Our target is a putative HNH endonuclease from a Corynebacterium retron system, possibly just one domain of the protein.

Here is its sequence: MSESDEGSLCHYCERSIKWKKDRYSIDHLFPRHRFPDRTFDWANLYLSCKTPDHCEQYKDAPGHPDYDPADLVRPDVDDPDRFFQFLSDGRVIPRPGIREPDRHRAETTIEVLNLNCPRLVTSRRQVVSMAEAIVSEVMELSGLSPDEREELLRLEIRDARSDLSRIAHGTVARHYFFYFRWADCDEVSTSPSKP

The site is a mostly helical surface where acidic and hydrophobic side chains lie close together.

Against it we have this starting nanobody: QVQLQESGGGLVQPGGSLRLSCAASGSDFTPYRMGWYRQPPGKQREWVATISSDGSPYYADSVKGRFAISRDNAKNTVYLQMNDLKPEDTAVYYCNARQFFQMSWGQGTQVTVSS

Predicted complex (target, then binder):
Amino acid sequence: MSESDEGSLCHYCERSIKWKKDRYSIDHLFPRHRFPDRTFDWANLYLSCKTPDHCEQYKDAPGHPDYDPADLVRPDVDDPDRFFQFLSDGRVIPRPGIREPDRHRAETTIEVLNLNCPRLVTSRRQVVSMAEAIVSEVMELSGLSPDEREELLRLEIRDARSDLSRIAHGTVARHYFFYFRWADCDEVSTSPSKP
Amino acid sequence: QVQLQESGGGLVQPGGSLRLSCAASGSDFTPYRMGWYRQPPGKQREWVATISSDGSPYYADSVKGRFAISRDNAKNTVYLQMNDLKPEDTAVYYCNARQFFQMSWGQGTQVTVSS
Repeated sequence: MSESDEGSLCHYCERSIKWKKDRYSIDHLFPRHRFPDRTFDWANLYLSCKTPDHCEQYKDAPGHPDYDPADLVRPDVDDPDRFFQFLSDGRVIPRPGIREPDRHRAETTIEVLNLNCPRLVTSRRQVVSMAEAIVSEVMELSGLSPDEREELLRLEIRDARSDLSRIAHGTVARHYFFYFRWADCDEVSTSPSKP
Repeated sequence: QVQLQESGGGLVQPGGSLRLSCAASGSDFTPYRMGWYRQPPGKQREWVATISSDGSPYYADSVKGRFAISRDNAKNTVYLQMNDLKPEDTAVYYCNARQFFQMSWGQGTQVTVSS
């Protein structure tokens, strides 16, 4: 593995960050200029990609409307599936049916971080297309009985889901597999992150 | 990205046995789902068997009870033991590896079952 390929994922949008190739920052969720007593609080620090149209740079850009950082969904402690639904067209929306204050927190997070900007929608849609290809591959195989096809689909989805936390935009793929698998099933988890 | 090389194909009489091997290189294949597919003459590629990263095997009905898939993670190799071979098993057999959305195919090995 080359050192130039080492990196992580943006805590806010899940874009890949390569340490030697990409710009990034350690973001203060509660900004230092408003909350100086939280400057070195580890629970207040998140890895963010650096681009003007979303995440940290957009959140704290001069002239943007004020927001209450307590209203933001926290990447490390909050379950994103409680707040968001990621759609197959690449958009993210507040999870249908959630109540206040969680709905406000989801809406605020999407707006403040600009999570539906064209760059992010396009990137998430590309990941959905790859997840769709996995399903299509099984559906196109010849010589399978319906039971064999269902078994292979279940296997493919289970294995794909086990690795999603390590890839860019894995959450939208997890949501795609959850909603594809359970669309017409009575034995449905109420959350994409539940087995 | 893993690279895959199949071996062990050949000509065998009906009722005979053959063992295919698929050696993986380029990275540790332990986290990968491994599989065997085959393409009979003039037909589309079809699934034969899959072995998950935890070692659980799965088979197409046409080969269940006759074929056995296994993996040796220390050798980065997956195997397909084929017993009681029939003429309809004649095909090019391909090894496949998947991790995340990455997928790799081998070049294939010919298996011919003929009297």

Numbering runs sequentially along each chain, with no antibody scheme, so any residue beyond 115 is the target's. Every structure and outcome here is a prediction, with no measured affinity behind it. Each step makes substitutions in the best binder so far, which we'll call the baseline.

We begin with R to Y at position 33 and R to N at position 98, and the design ranks worse. In the baseline, R33 in CDR1 forms a salt bridge with the target's E156, while R98 in CDR3 pairs with E137 and E156. Removing both charges plausibly costs that attraction, but the variant cannot be placed reliably, and we can't separate the two substitutions.

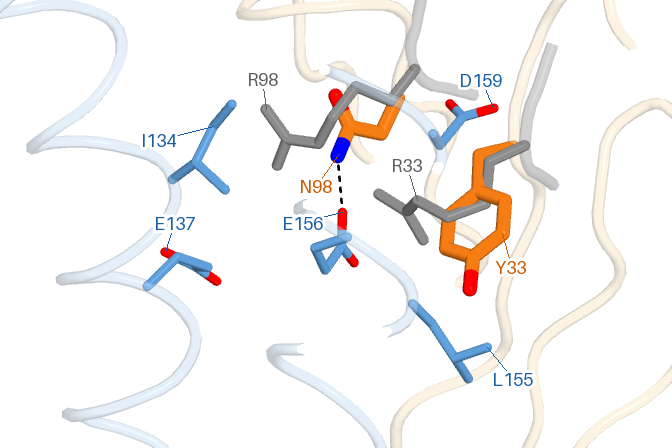
R to Y at position 33 and R to N at position 98, near target E137, E156 and D159, with old side chains gray, new ones orange and target residues blue. Throughout, dashed lines are the polar contacts of just the one model drawn; the text goes by what most predictions agree on, which may be fewer bonds.

Next come three CDR3 substitutions: F to Y at position 100, F to K at position 101 and M to H at position 103. The predicted effect is negative. F100 lies against D163 and I167, M103 against E137, and F101 among the hydrophobic V127, M130, A131, I134 and I167. A charge in that patch is a likely suspect, though the variant's binding geometry is uncertain.

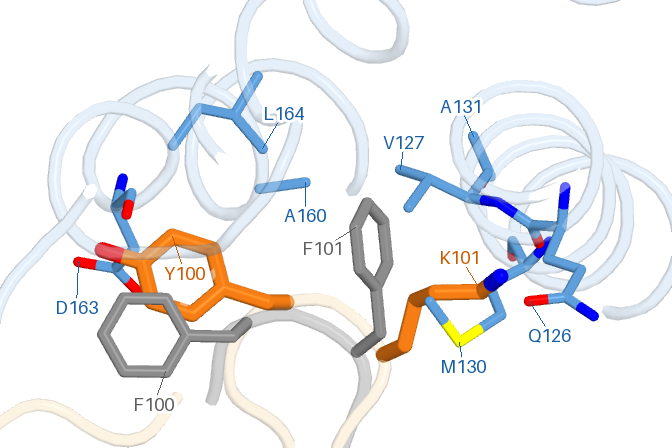
F to Y at position 100 and F to K at position 101, overlaid on the baseline pose near target V127, M130, A131 and D163.

Now take P to L at position 31, R to T at position 33 and S to D at position 53. This ranks worse. Neither P31 nor S53 has a consistent target contact, whereas R33 has its salt bridge to lose. No dependable model of the new complex emerges.

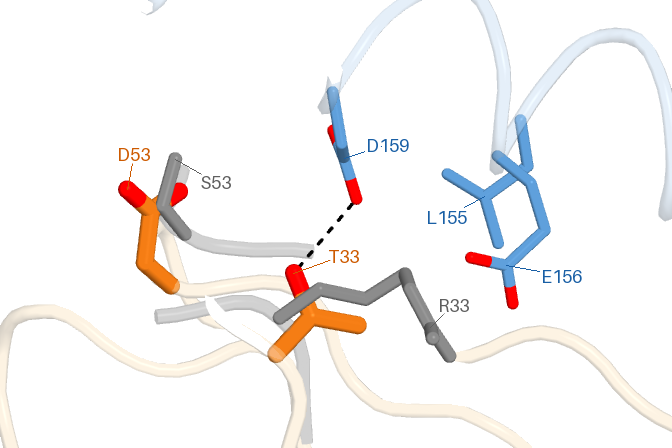
R to T at position 33 and S to D at position 53, beside target L155, E156 and D159.

With D to N at position 54, Y to N at position 58 and F to K at position 100, the predicted effect is negative. D54 makes no lasting contact, but Y58 in CDR2 rests on E151 and L155 and hydrogen bonds to R158. Losing its ring along with that of F100 may matter, though the variant's placement is too doubtful to tell.

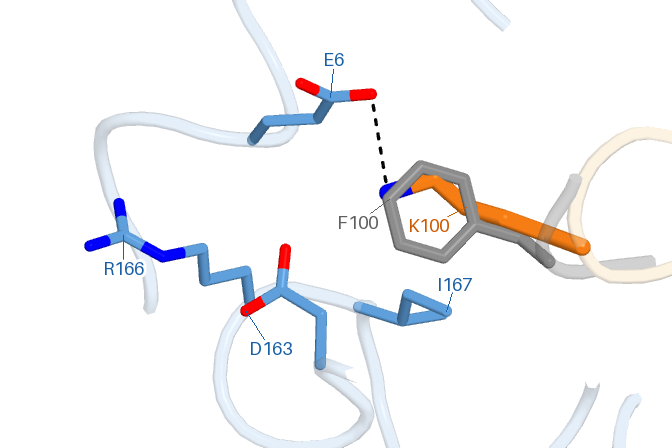
F to K at position 100, with target D163, R166 and I167.

Then we try P to L at position 31 and R to T at position 33 on their own. The pair ranks worse, again without a trustworthy pose. So the aspartate at 53 isn't needed for a setback, and suspicion falls on the lost arginine, although the proline could also matter for loop shape.

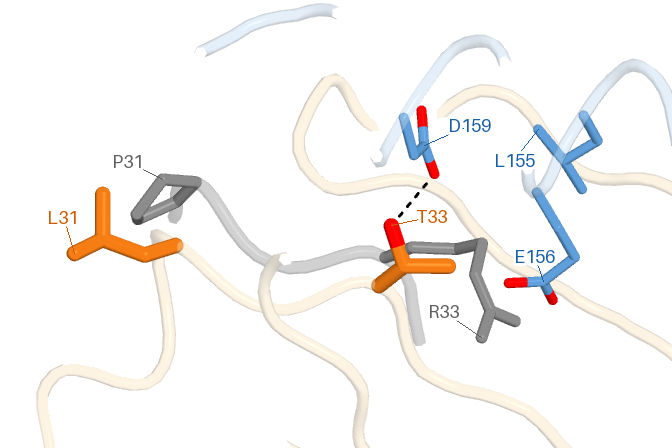
R to T at position 33 and P to L at position 31, with target L155, E156 and D159.

The next step is S to K at position 53, and it ranks better. Where serine had no stable partner, the longer lysine reaches from CDR2 to hydrogen bond with S162 and form a salt bridge with D163. A positive charge seems well suited to this acidic stretch. K53 joins the baseline.

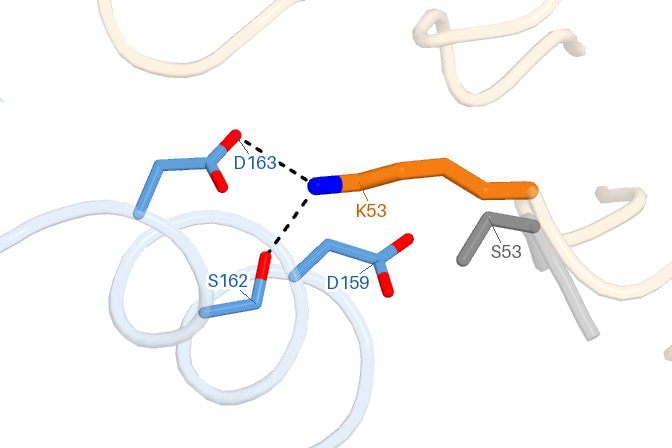
S to K at position 53, near target D159, S162 and D163.

For Y to F at position 58 with R to N at position 98, the predicted effect is negative. F58 spreads its contacts from L155 to L144, E148, E151 and L152. N98, however, gives up the arginine's salt bridges and only grazes E137, and framework W47 loses contact with L152. Either substitution could be responsible.

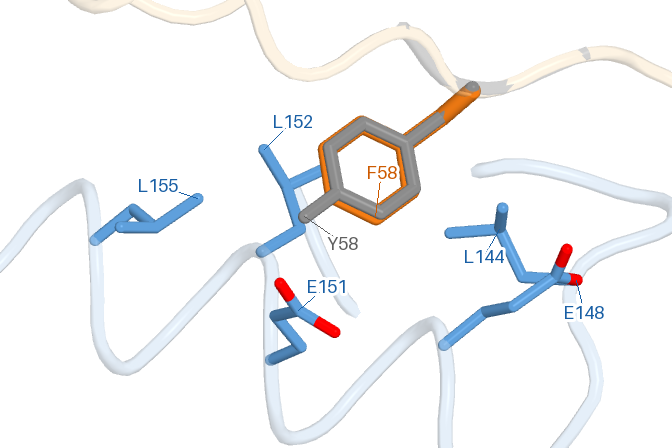
Y to F at position 58, with the previous binder overlaid on the new pose near target L144, E148, E151, L152 and L155.

What about F to M at position 100 and F to W at position 101? The ranking stays about the same. M100 keeps the baseline's contacts with L164 and I167 and adds A160 and D163, while W101 trades V127 for A173. The patch appears to tolerate other large hydrophobic side chains, but we keep the baseline.

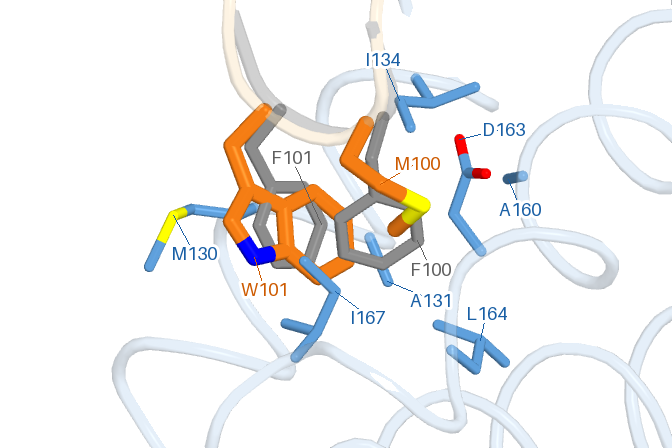
F to M at position 100 and F to W at position 101, among target M130, I134, L164 and I167.

Now we combine K to S at position 53 with F to S at position 100, which ranks worse. The lysine's links to S162 and D163 disappear, and the small S100 still touches I167 but no longer L164. Since we have undone a helpful substitution, we can't say what shrinking position 100 costs by itself.

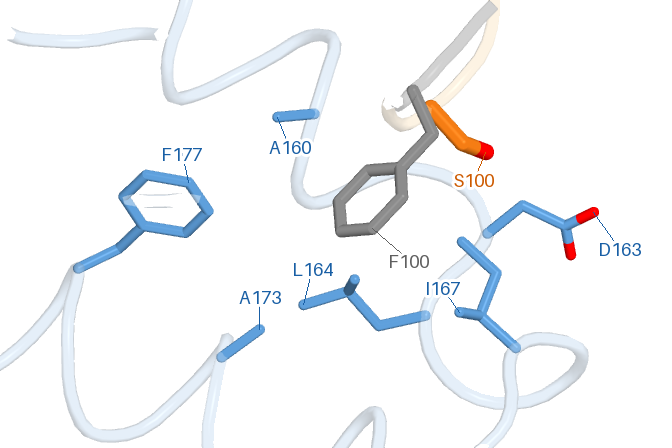
F to S at position 100, near target D163, L164 and I167.

S to T at position 52 adds just a methyl group, and its predicted effect is negative. Serine brushes D159, and threonine brushes both D159 and L155. These contacts don't explain the drop.

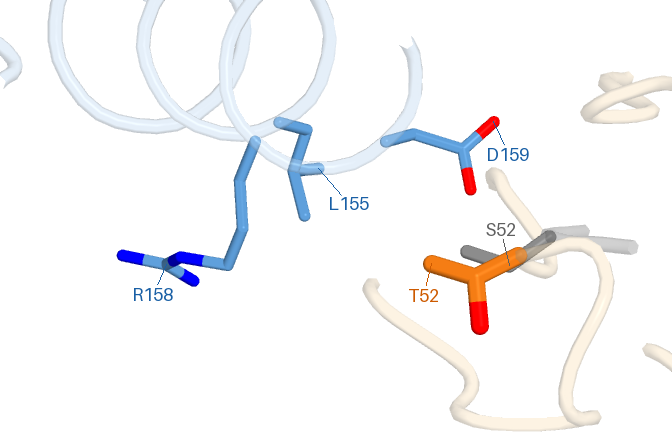
S to T at position 52, beside target L155, R158 and D159.

We turn to R to L at position 98, and the design ranks better. The salt bridges to E137 and E156 go, and leucine settles against I134. Meanwhile, in the framework, R45 picks up a salt bridge with E137 and Q44 a backbone hydrogen bond with S142. Position 98 apparently does better with hydrophobic packing, something the earlier asparagine could hardly offer. We carry L98 forward.

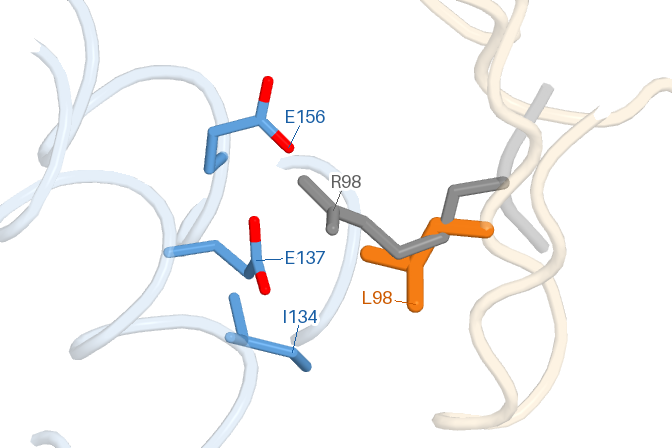
R to L at position 98, with target I134, E137 and E156.

Next is R to E at position 33, which ranks worse. The salt bridge with E156 is replaced by a negative charge close to both E156 and D159, and the framework's hydrogen bonds to S142 are lost too. Repulsion is the natural reading, and every variant that has given up R33 has fallen behind.

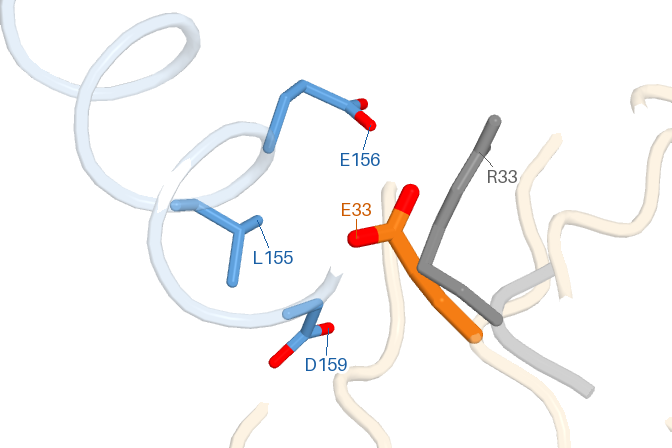
R to E at position 33, facing target L155, E156 and D159.

Then come S to W at position 52, S to T at position 56 and F to L at position 101. Together their predicted effect is positive. In the current baseline S52 hydrogen bonds to R158 and D159; tryptophan exchanges those bonds for packing along L155, E156 and D159, a reach that threonine lacked. Position 56 has no regular contact either way. L101 lets go of A131, A160 and A173 but holds M130, I134, L164, I167 and F177. The broad ring at 52 may be the gain, but no variant isolates it, and all three enter the baseline.

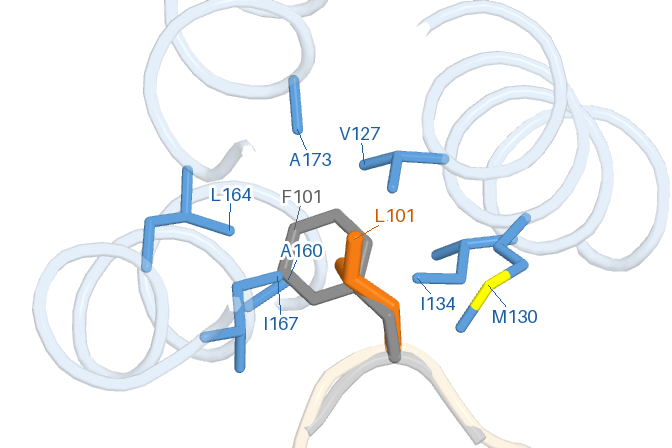
F to L at position 101, among target M130, I134, L164 and I167.

With Y to D at position 58 and Q to L at position 99, the design ranks better. Tyrosine's packing on E151, L152 and L155 shrinks to a light touch on L155, and position 99 only skims D163 before and after. Elsewhere, W52 extends to L152, framework Y37 hydrogen bonds to E156, and K53 swaps its bond to S162 for a backbone hydrogen bond with D159. The substituted residues' own contacts don't account for the gain, so it may come from this resettling. Both are kept.

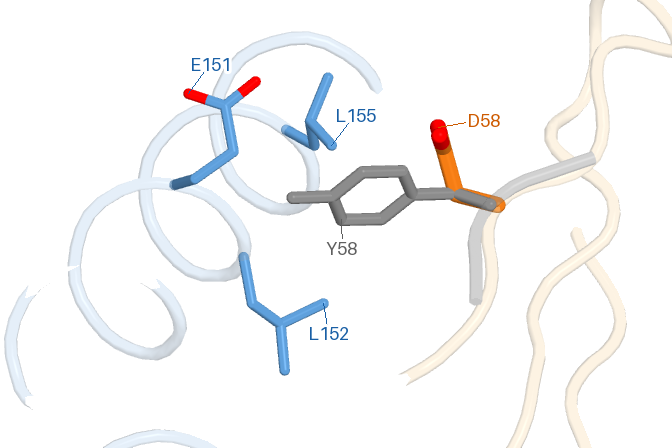
Y to D at position 58, near target E151, L152 and L155.

Now L to E at position 98, and this ranks far worse. Leucine sits on I134, whereas glutamate would bring a negative charge beside that hydrophobic residue and near the acidic E137 and E156. That is an inference, since the variant has no credible pose. L98 stays.

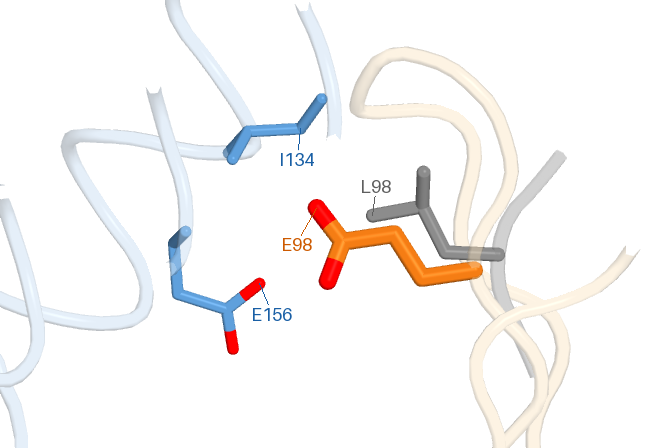
L to E at position 98, overlaid on the baseline pose near target I134 and E156.

The best design overall therefore carries W52, K53, T56, D58, L98, L99 and L101. It ranks far better than the start, and its interface is predicted with confidence.

Here is that nanobody: QVQLQESGGGLVQPGGSLRLSCAASGSDFTPYRMGWYRQPPGKQREWVATIWKDGTPDYADSVKGRFAISRDNAKNTVYLQMNDLKPEDTAVYYCNALLFLQMSWGQGTQVTVSS

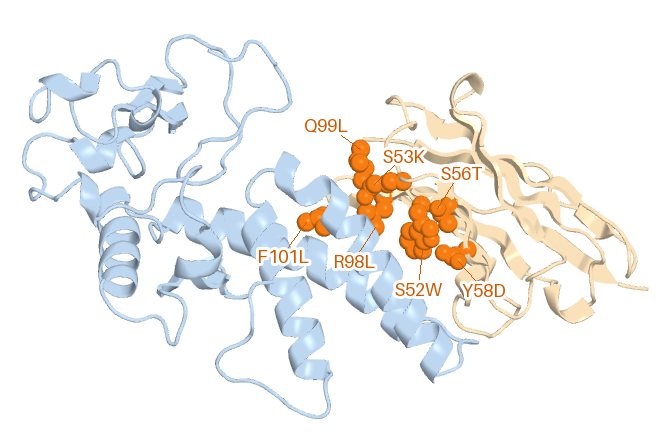
The whole final complex, with the target pale blue, the binder pale orange and side chains that differ from the start as orange spheres.

So what does this target want from a binder? The predictions favor positive charge facing its acidic helix, with R33 at E156 and K53 at D159 and D163. They favor hydrophobic side chains in CDR3: leucine at 98 against I134, a large nonpolar residue at 100 against I167, and another at 101 in the patch around M130, I134, L164 and F177. Tryptophan at 52 suits the surface by L152 and L155, though it was only tried in combination, and a ring at 58 is dispensable in the best design. The framework contributes too, through Y37, Q44, R45 and W47 around E137, L141, S142, L152 and E156.

The predictions argue against acidic residues at 33 or 98, against giving up R33 or K53, and against threonine at 52. More tentatively, since those substitutions always came with others, they also disfavor charged or small polar side chains at 100 and a charge at 101.